# A nanobody interface on a Eubacteriales transcriptional regulator

The target was a predicted transcriptional regulator from Eubacteriales, possibly one domain of the full protein.

Target sequence: MGENTIGDSEYKLMELIWEYAPIASGELSNMCEMIHGWKKTTVYTMLKRLADKGFIRNEKSMITFIVGREQMQQQQSEELVTKNFKGSLPMFVNAFLGNGKKMSKEDAARLIDMIEEHTEE

The site centred on a helix ending in Trp18, Glu19 and Tyr20, and on the following loop from Ala21 to Ala24. It extended to a helical surface bearing Glu27, Met31 and Met34, a strand carrying Met62 and Phe65, and the helix containing Arg69 and Glu70. The binder was a nanobody, numbered here sequentially along its chain.

Starting sequence: QVQLQESGGGLVQPGGSLRLSCAASGRTISTDVSSWFRQAPGKEREFVATANGLSGRIFYADSVQGRFTVSRDNAKNTVYLQMNSLKPEDTAVYYCAIRDSSSSYSNNVYWGQGTQVTVSS

Folding the sequences together gives this model.
Amino acid sequence: MGENTIGDSEYKLMELIWEYAPIASGELSNMCEMIHGWKKTTVYTMLKRLADKGFIRNEKSMITFIVGREQMQQQQSEELVTKNFKGSLPMFVNAFLGNGKKMSKEDAARLIDMIEEHTEE
Amino acid sequence: QVQLQESGGGLVQPGGSLRLSCAASGRTISTDVSSWFRQAPGKEREFVATANGLSGRIFYADSVQGRFTVSRDNAKNTVYLQMNSLKPEDTAVYYCAIRDSSSSYSNNVYWGQGTQVTVSS
Repeated sequence: MGENTIGDSEYKLMELIWEYAPIASGELSNMCEMIHGWKKTTVYTMLKRLADKGFIRNEKSMITFIVGREQMQQQQSEELVTKNFKGSLPMFVNAFLGNGKKMSKEDAARLIDMIEEHTEE
Repeated sequence: QVQLQESGGGLVQPGGSLRLSCAASGRTISTDVSSWFRQAPGKEREFVATANGLSGRIFYADSVQGRFTVSRDNAKNTVYLQMNSLKPEDTAVYYCAIRDSSSSYSNNVYWGQGTQVTVSS
């Protein structure tokens, strides 16, 4: 079972894969060098790690993704809450808001609607 | 049901030109990611080009850069591959592939059945 977390650089690479797949690993490597300044060896190492973790498929240099962007965002959010906030969404939200941040009235209304839609009643 | 039909292949002399078409039905492709791959007998499938219809960005394999051009006709729901200055090494079955640019969850890539291009004197 692979680890579900990825680092910032791996996430940036996934953004390109979500944008352009199916694409050859060589062309993706060229793109990464142009956009991020990464060496080709660094890109191939990251591609191998992402494939080993089950996020992408590399079949004879053809790259496709297994895990989509929203799925990845959901997985990383769940892992953050589980690992650092004891699985408590209210604890996470309290920490996020704890330095005096104010939420716009529009955002607050959207969140209330979203919470009500996802309530188990 | 999404279906892709490639056409436009054939026999052409070195230095000649062909335009391949990939006509889609069952979905509107105007913002899709479209890709072209090719496969010569006994070889692995090789990347040719990818175009993101939403962003407008296009990438070409080094071996075809400057000779091949991807375009789209949204009214005909069709993607094109214009191939100029053809060489014997361009001989292959050419496949188009289409997917939704949104990449929200797992990707669903649709493939055509291919069209033969033969470059020979």

All structures and binding outcomes described here were predicted by computation, and none was measured.

## CDR3 and CDR2 around Trp18 and Phe65

The first design carried R99K+N107P in CDR3. Binder Arg99 had donated hydrogen bonds to the target backbone at Trp18, Glu19 and Ala21 and rested against Ala21 and Phe65, while binder Asn107 had also touched Phe65. The variant was predicted to bind far less strongly than the starting design. It could not be placed reliably on the target. Lysine may have been unable to bridge backbone carbonyls as arginine does, or proline may have distorted the loop, but the effects were not separated.

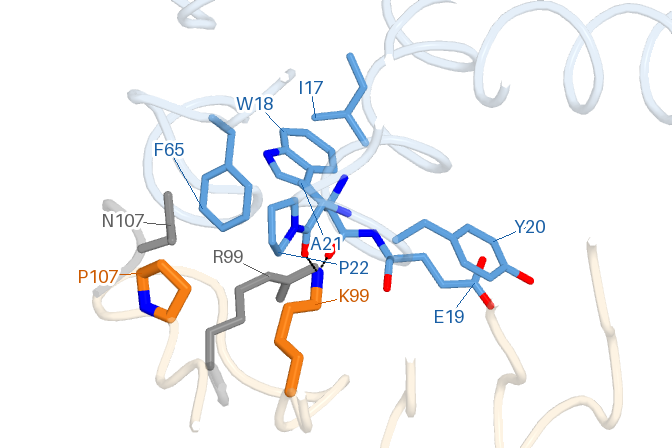
R99K+N107P beside target Ile17 to Pro22 and Phe65, with old side chains in gray, new ones in orange and target residues in blue. These views use one predicted model apiece and draw its polar contacts as dashes; the description keeps to bonds found in a majority of the models.

F59D+S103N altered CDR2 and CDR3. Binder Phe59 had lain against target Tyr20 and Met31. Binder Ser103 had contacted target Trp18 and Phe65 and formed hydrogen bonds to the backbones of Trp18 and Arg69. The pair rendered the binder far less potent in predicted binding, and its position became uncertain. A carboxylate would plausibly suit the aromatic and methionine surface poorly, although the asparagine may have contributed.

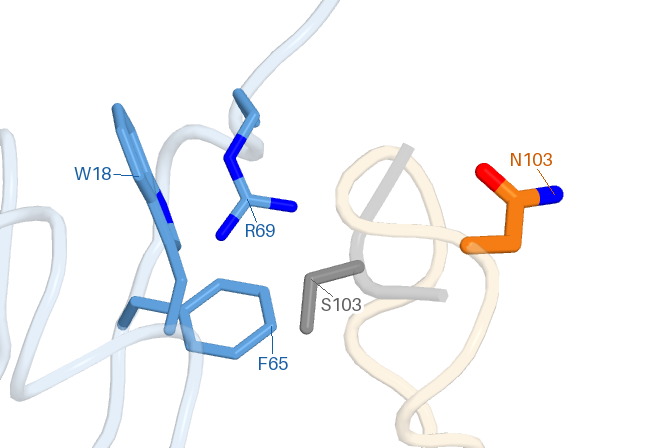
S103N near target Trp18, Phe65 and Arg69, with the variant superimposed on the earlier pose.

In S104Y+N107L, both CDR3 side chains became more hydrophobic. Binder Ser104 had touched target Glu70 and formed main-chain hydrogen bonds with Glu70 and Gln71, while binder Asn107 had met target Phe65. Computed binding dropped. No dependable pose emerged, so contacts could not show which replacement was responsible.

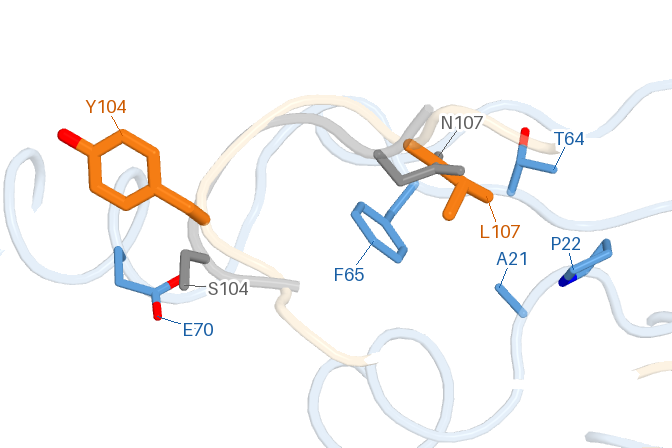
S104Y+N107L with target Ala21, Pro22, Thr64, Phe65 and Glu70.

N52M+R99I exchanged polar groups for nonpolar ones. Binder Asn52, in CDR2, had hydrogen-bonded to the backbone and side chain of target Glu19, next to the carbonyls held by binder Arg99. The prediction was that these replacements strongly disfavored complex formation. The geometry of the complex was unresolved, but neither new side chain can donate a hydrogen bond, which may have left the end of the target helix without its partners.

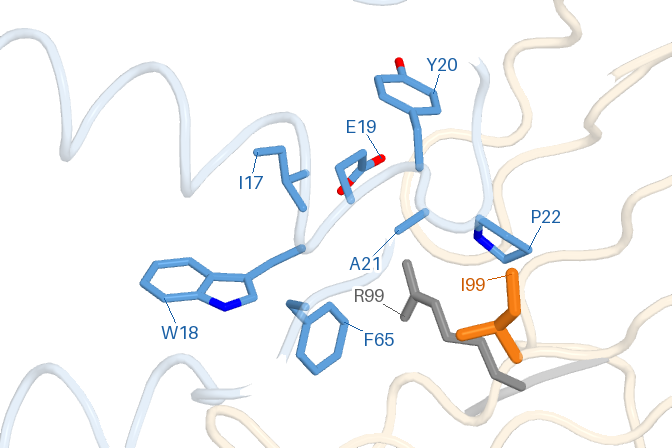
R99I near target Ile17 to Pro22 and Phe65, with the variant overlaid on the earlier pose.

S103G+N107G, again made from the starting design, removed the binder serine side chain beside target Trp18 and Phe65 and the asparagine side chain beside Phe65. This variant was predicted to bind more strongly and became the best design so far. Gly103 kept the main-chain bond to target Arg69, and Gly107 only grazed Phe65. Binder Asn52 lost its bond to the target Glu19 side chain, and Arg99 its bond to the Glu19 backbone. These losses did not explain the gain. Glycine may have let CDR3 adopt a less strained conformation, though neither replacement could be credited alone.

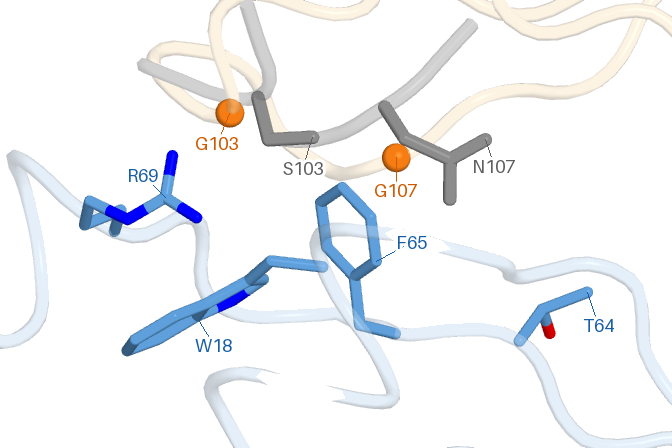
S103G+N107G with target Trp18, Thr64, Phe65 and Arg69.

## CDR1 near Glu19 to Pro22

V33I enlarged a CDR1 side chain that had been in marginal contact with target Glu19, Tyr20 and Ala21. It made the binder much less potent in the prediction than the best design so far. The variant had no well-defined placement. Such sensitivity to one added carbon suggested that there was little spare room around binder Val33.

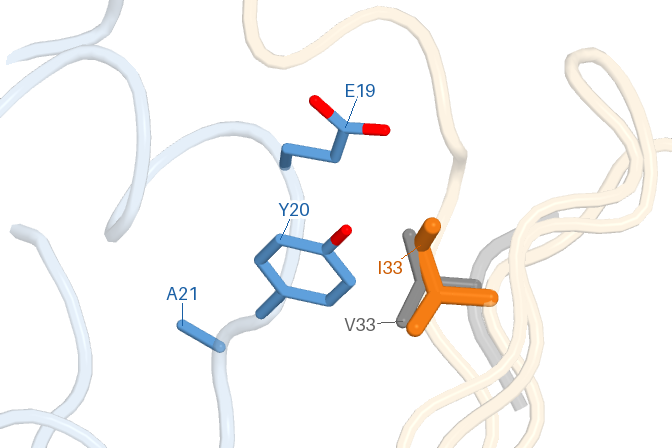
V33I beside target Glu19, Tyr20 and Ala21.

S34A removed the hydroxyl from the neighboring binder residue, which had made no consistent contact with the target. Predicted binding rose, and the replacement was carried forward. Ala34 likewise made no regular contact, but binder Ser35 gained a hydrogen bond to the backbone of target Pro22, while binder Ser104 lost its close contact with target Glu70. The benefit was probably indirect, perhaps arising from how CDR1 was seated.

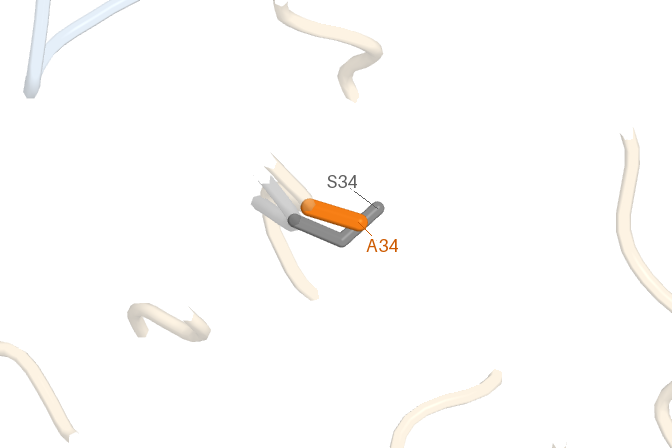
S34A in the binder, with no target residue near enough to be drawn.

## CDR3 beside Glu70

Y105A removed a binder aromatic ring that had leaned on target Glu70 and Gln71. The replacement was predicted to favor complex formation and was retained in the best design so far. Ala105 lightly brushed target Phe65 and Gly68, and binder Gly103 gained a main-chain hydrogen bond with target Glu70. The smaller side chain may have allowed the two backbones to pair more favorably.

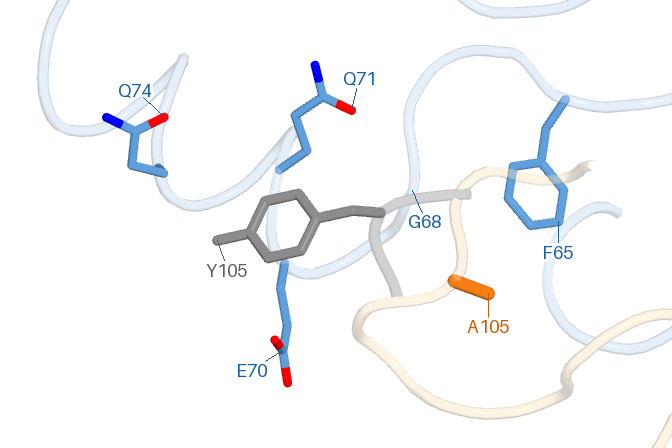
Y105A with target Phe65, Gly68, Glu70, Gln71 and Gln74.

## CDR2 over Glu19 and Tyr20

R57K preserved the positive charge of a binder residue that had lain along target Tyr20. The variant was expected to bind about as strongly as the best design so far and was not adopted. Lys57 contacted both Glu19 and Tyr20, and binder Asn52 regained its bond to the Glu19 side chain. Either long, basic residue apparently suited this acidic and aromatic patch.

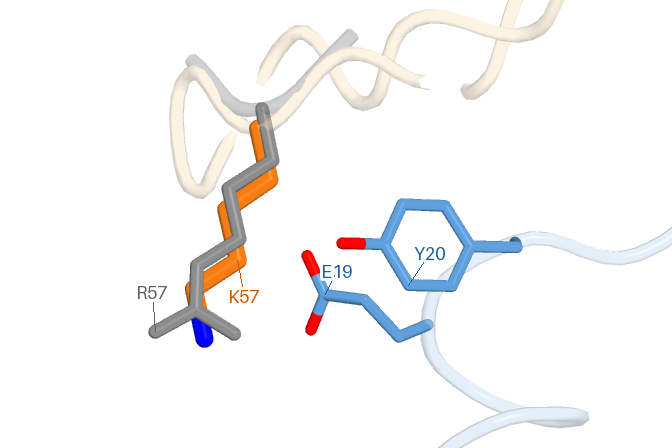
R57K beside target Glu19 and Tyr20.

S55F put an aromatic ring in place of the binder serine that had hydrogen-bonded to target Glu19. It left the binder far less potent in modelled binding. Phe55 scarcely reached Glu19. Binder Arg57 and Phe59 also lost contact with target Tyr20 and Glu27, respectively, and binder Gly103 lost its bond to target Glu70. Losing the hydroxyl, adding bulk, or both may have shifted the nanobody on the site.

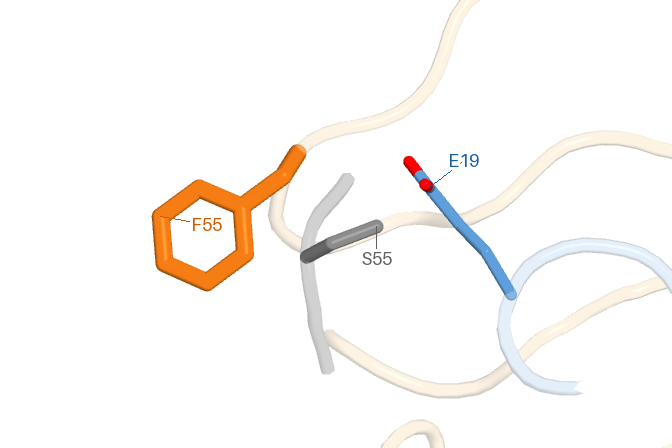
S55F beside target Glu19.

R57K+S104T combined the lysine replacement beside target Tyr20 with a change to CDR3 Ser104, which by then only skirted target Glu70. Computed binding stayed about level, and neither replacement was kept. Lys57 again met Glu19 and Tyr20, with binder Asn52 recovering its Glu19 side-chain bond. Thr104 remained peripheral, while binder Ala105 settled against target Phe65. The added methyl group seemed to be tolerated, but the extra contacts brought no clear benefit.

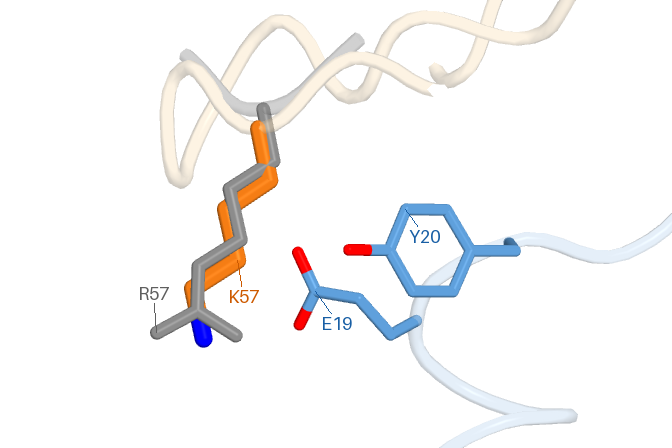
R57K from the paired design, with target Glu19 and Tyr20.

F59M replaced a binder ring that now spanned target Tyr20, Glu27, Met31 and Met34. In the prediction it left complex formation essentially unaffected, so Phe59 stayed. Met59 retained the contacts with Tyr20 and Met31, and binder Arg57 gained one with target Glu19. Nonpolar coverage of Tyr20 and Met31 thus appeared sufficient, a reading consistent with the poor result for the pair containing F59D.

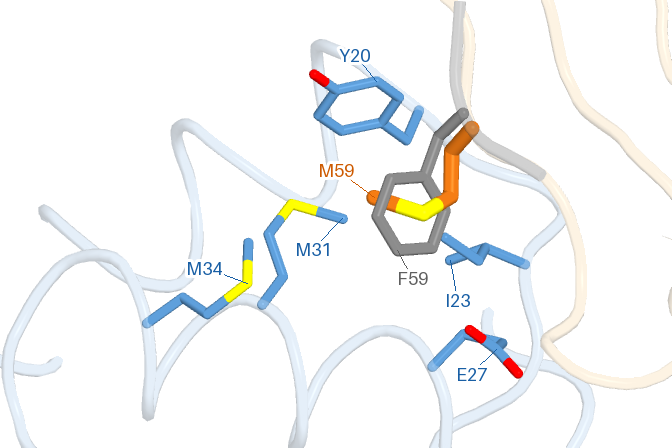
F59M among target Tyr20, Ile23, Glu27, Met31 and Met34.

## CDR3 and CDR1 at Phe65, Glu70 and Pro22

G107A added a methyl group to the binder glycine at the fringe of target Phe65. The variant was predicted to bind far less strongly than the best design so far. Ala107 made no persistent target contact, binder Gly103 switched its main-chain bond from target Glu70 to Arg69, and binder Ser35 lost contact with target Pro22. Position 107 may need a backbone conformation accessible to glycine, and to some extent the original asparagine, but unfavorable for alanine, leucine or proline.

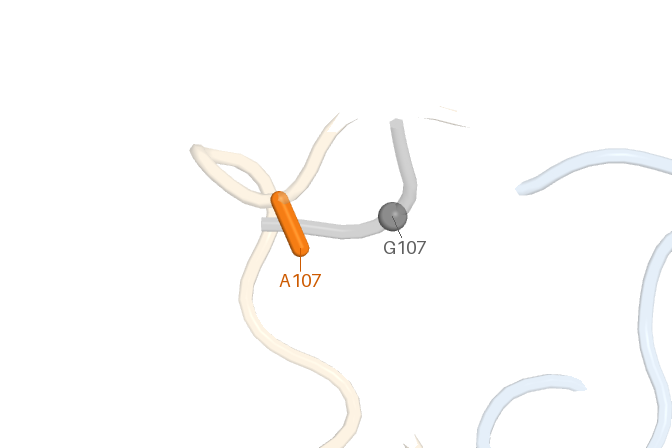
G107A with the earlier binder superimposed on the new pose and no target residue within drawing distance.

G103R introduced a long, charged side chain where the binder had engaged target Glu70 through its backbone. It made the binder neither appreciably more nor less potent in predicted binding and was not retained. Arg103 preserved that bond, hydrogen-bonded to target Gln73 and lay against target Arg69. Repulsion between the arginines may have offset the new contacts.

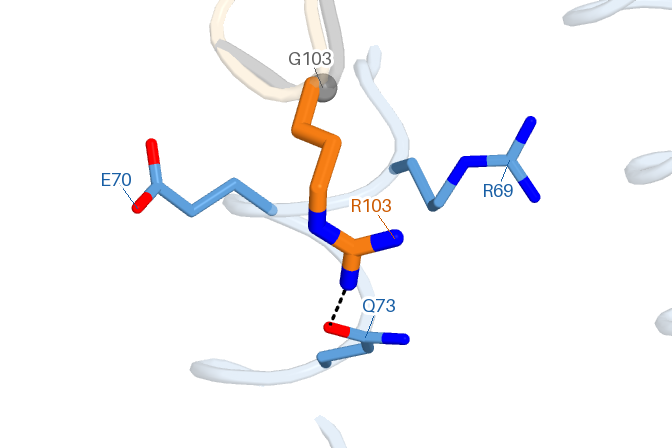
G103R with target Arg69, Glu70 and Gln73.

S35K lengthened the CDR1 residue that had sat against target Pro22 and gave it a charge. Predicted binding dropped steeply, and no reliable arrangement of the complex was found. Lysine was probably too large, or too costly to bury, against the nonpolar proline ring.

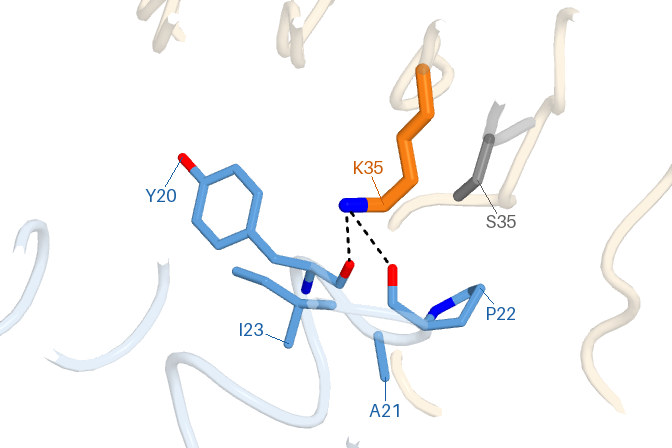
S35K beside target Tyr20, Ala21, Pro22 and Ile23.

## The interface as a whole

The best design overall carried S34A+S103G+Y105A+G107, with the glycine at 107 supplied by N107G. It was predicted to bind far more strongly than the starting nanobody, although confidence in its modelled interface was only moderate.

Final sequence: QVQLQESGGGLVQPGGSLRLSCAASGRTISTDVASWFRQAPGKEREFVATANGLSGRIFYADSVQGRFTVSRDNAKNTVYLQMNSLKPEDTAVYYCAIRDSSGSASGNVYWGQGTQVTVSS

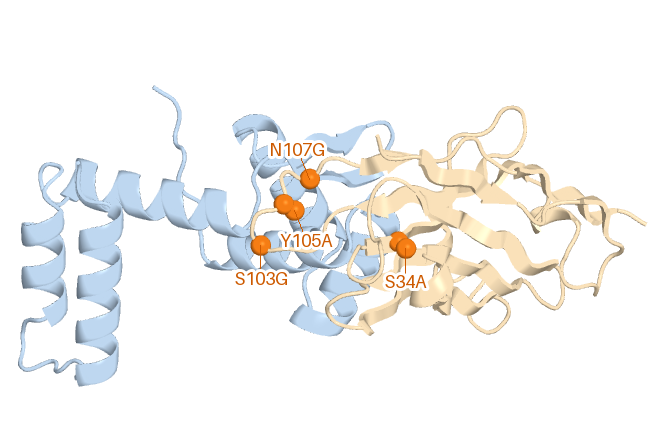
The final complex, with the target in pale blue, the binder in pale orange and side chains differing from the start as orange spheres.

The predictions favored hydrogen-bond donors facing target Trp18 to Ala21, supplied by binder Thr50, Asn52, Ser55 and Arg99, although only Ser55 was tested alone. Around target Tyr20 and Met31, they accepted arginine or lysine at binder position 57 and phenylalanine or methionine at 59. Binder Phe37, Phe47, Val109 and Trp111 covered target Pro22 to Ala24 and Met62 but were never varied.

Elsewhere the predictions favored small binder residues: valine at 33, alanine at 34 and 105, serine at 35 and glycine at 107. Position 103 bonded through its backbone and accepted glycine or arginine. The clearest changes to avoid were larger side chains at 33, 35, 55 and 107. Paired replacements also cautioned against losing Arg99 or Asn52, or placing an acidic residue at 59.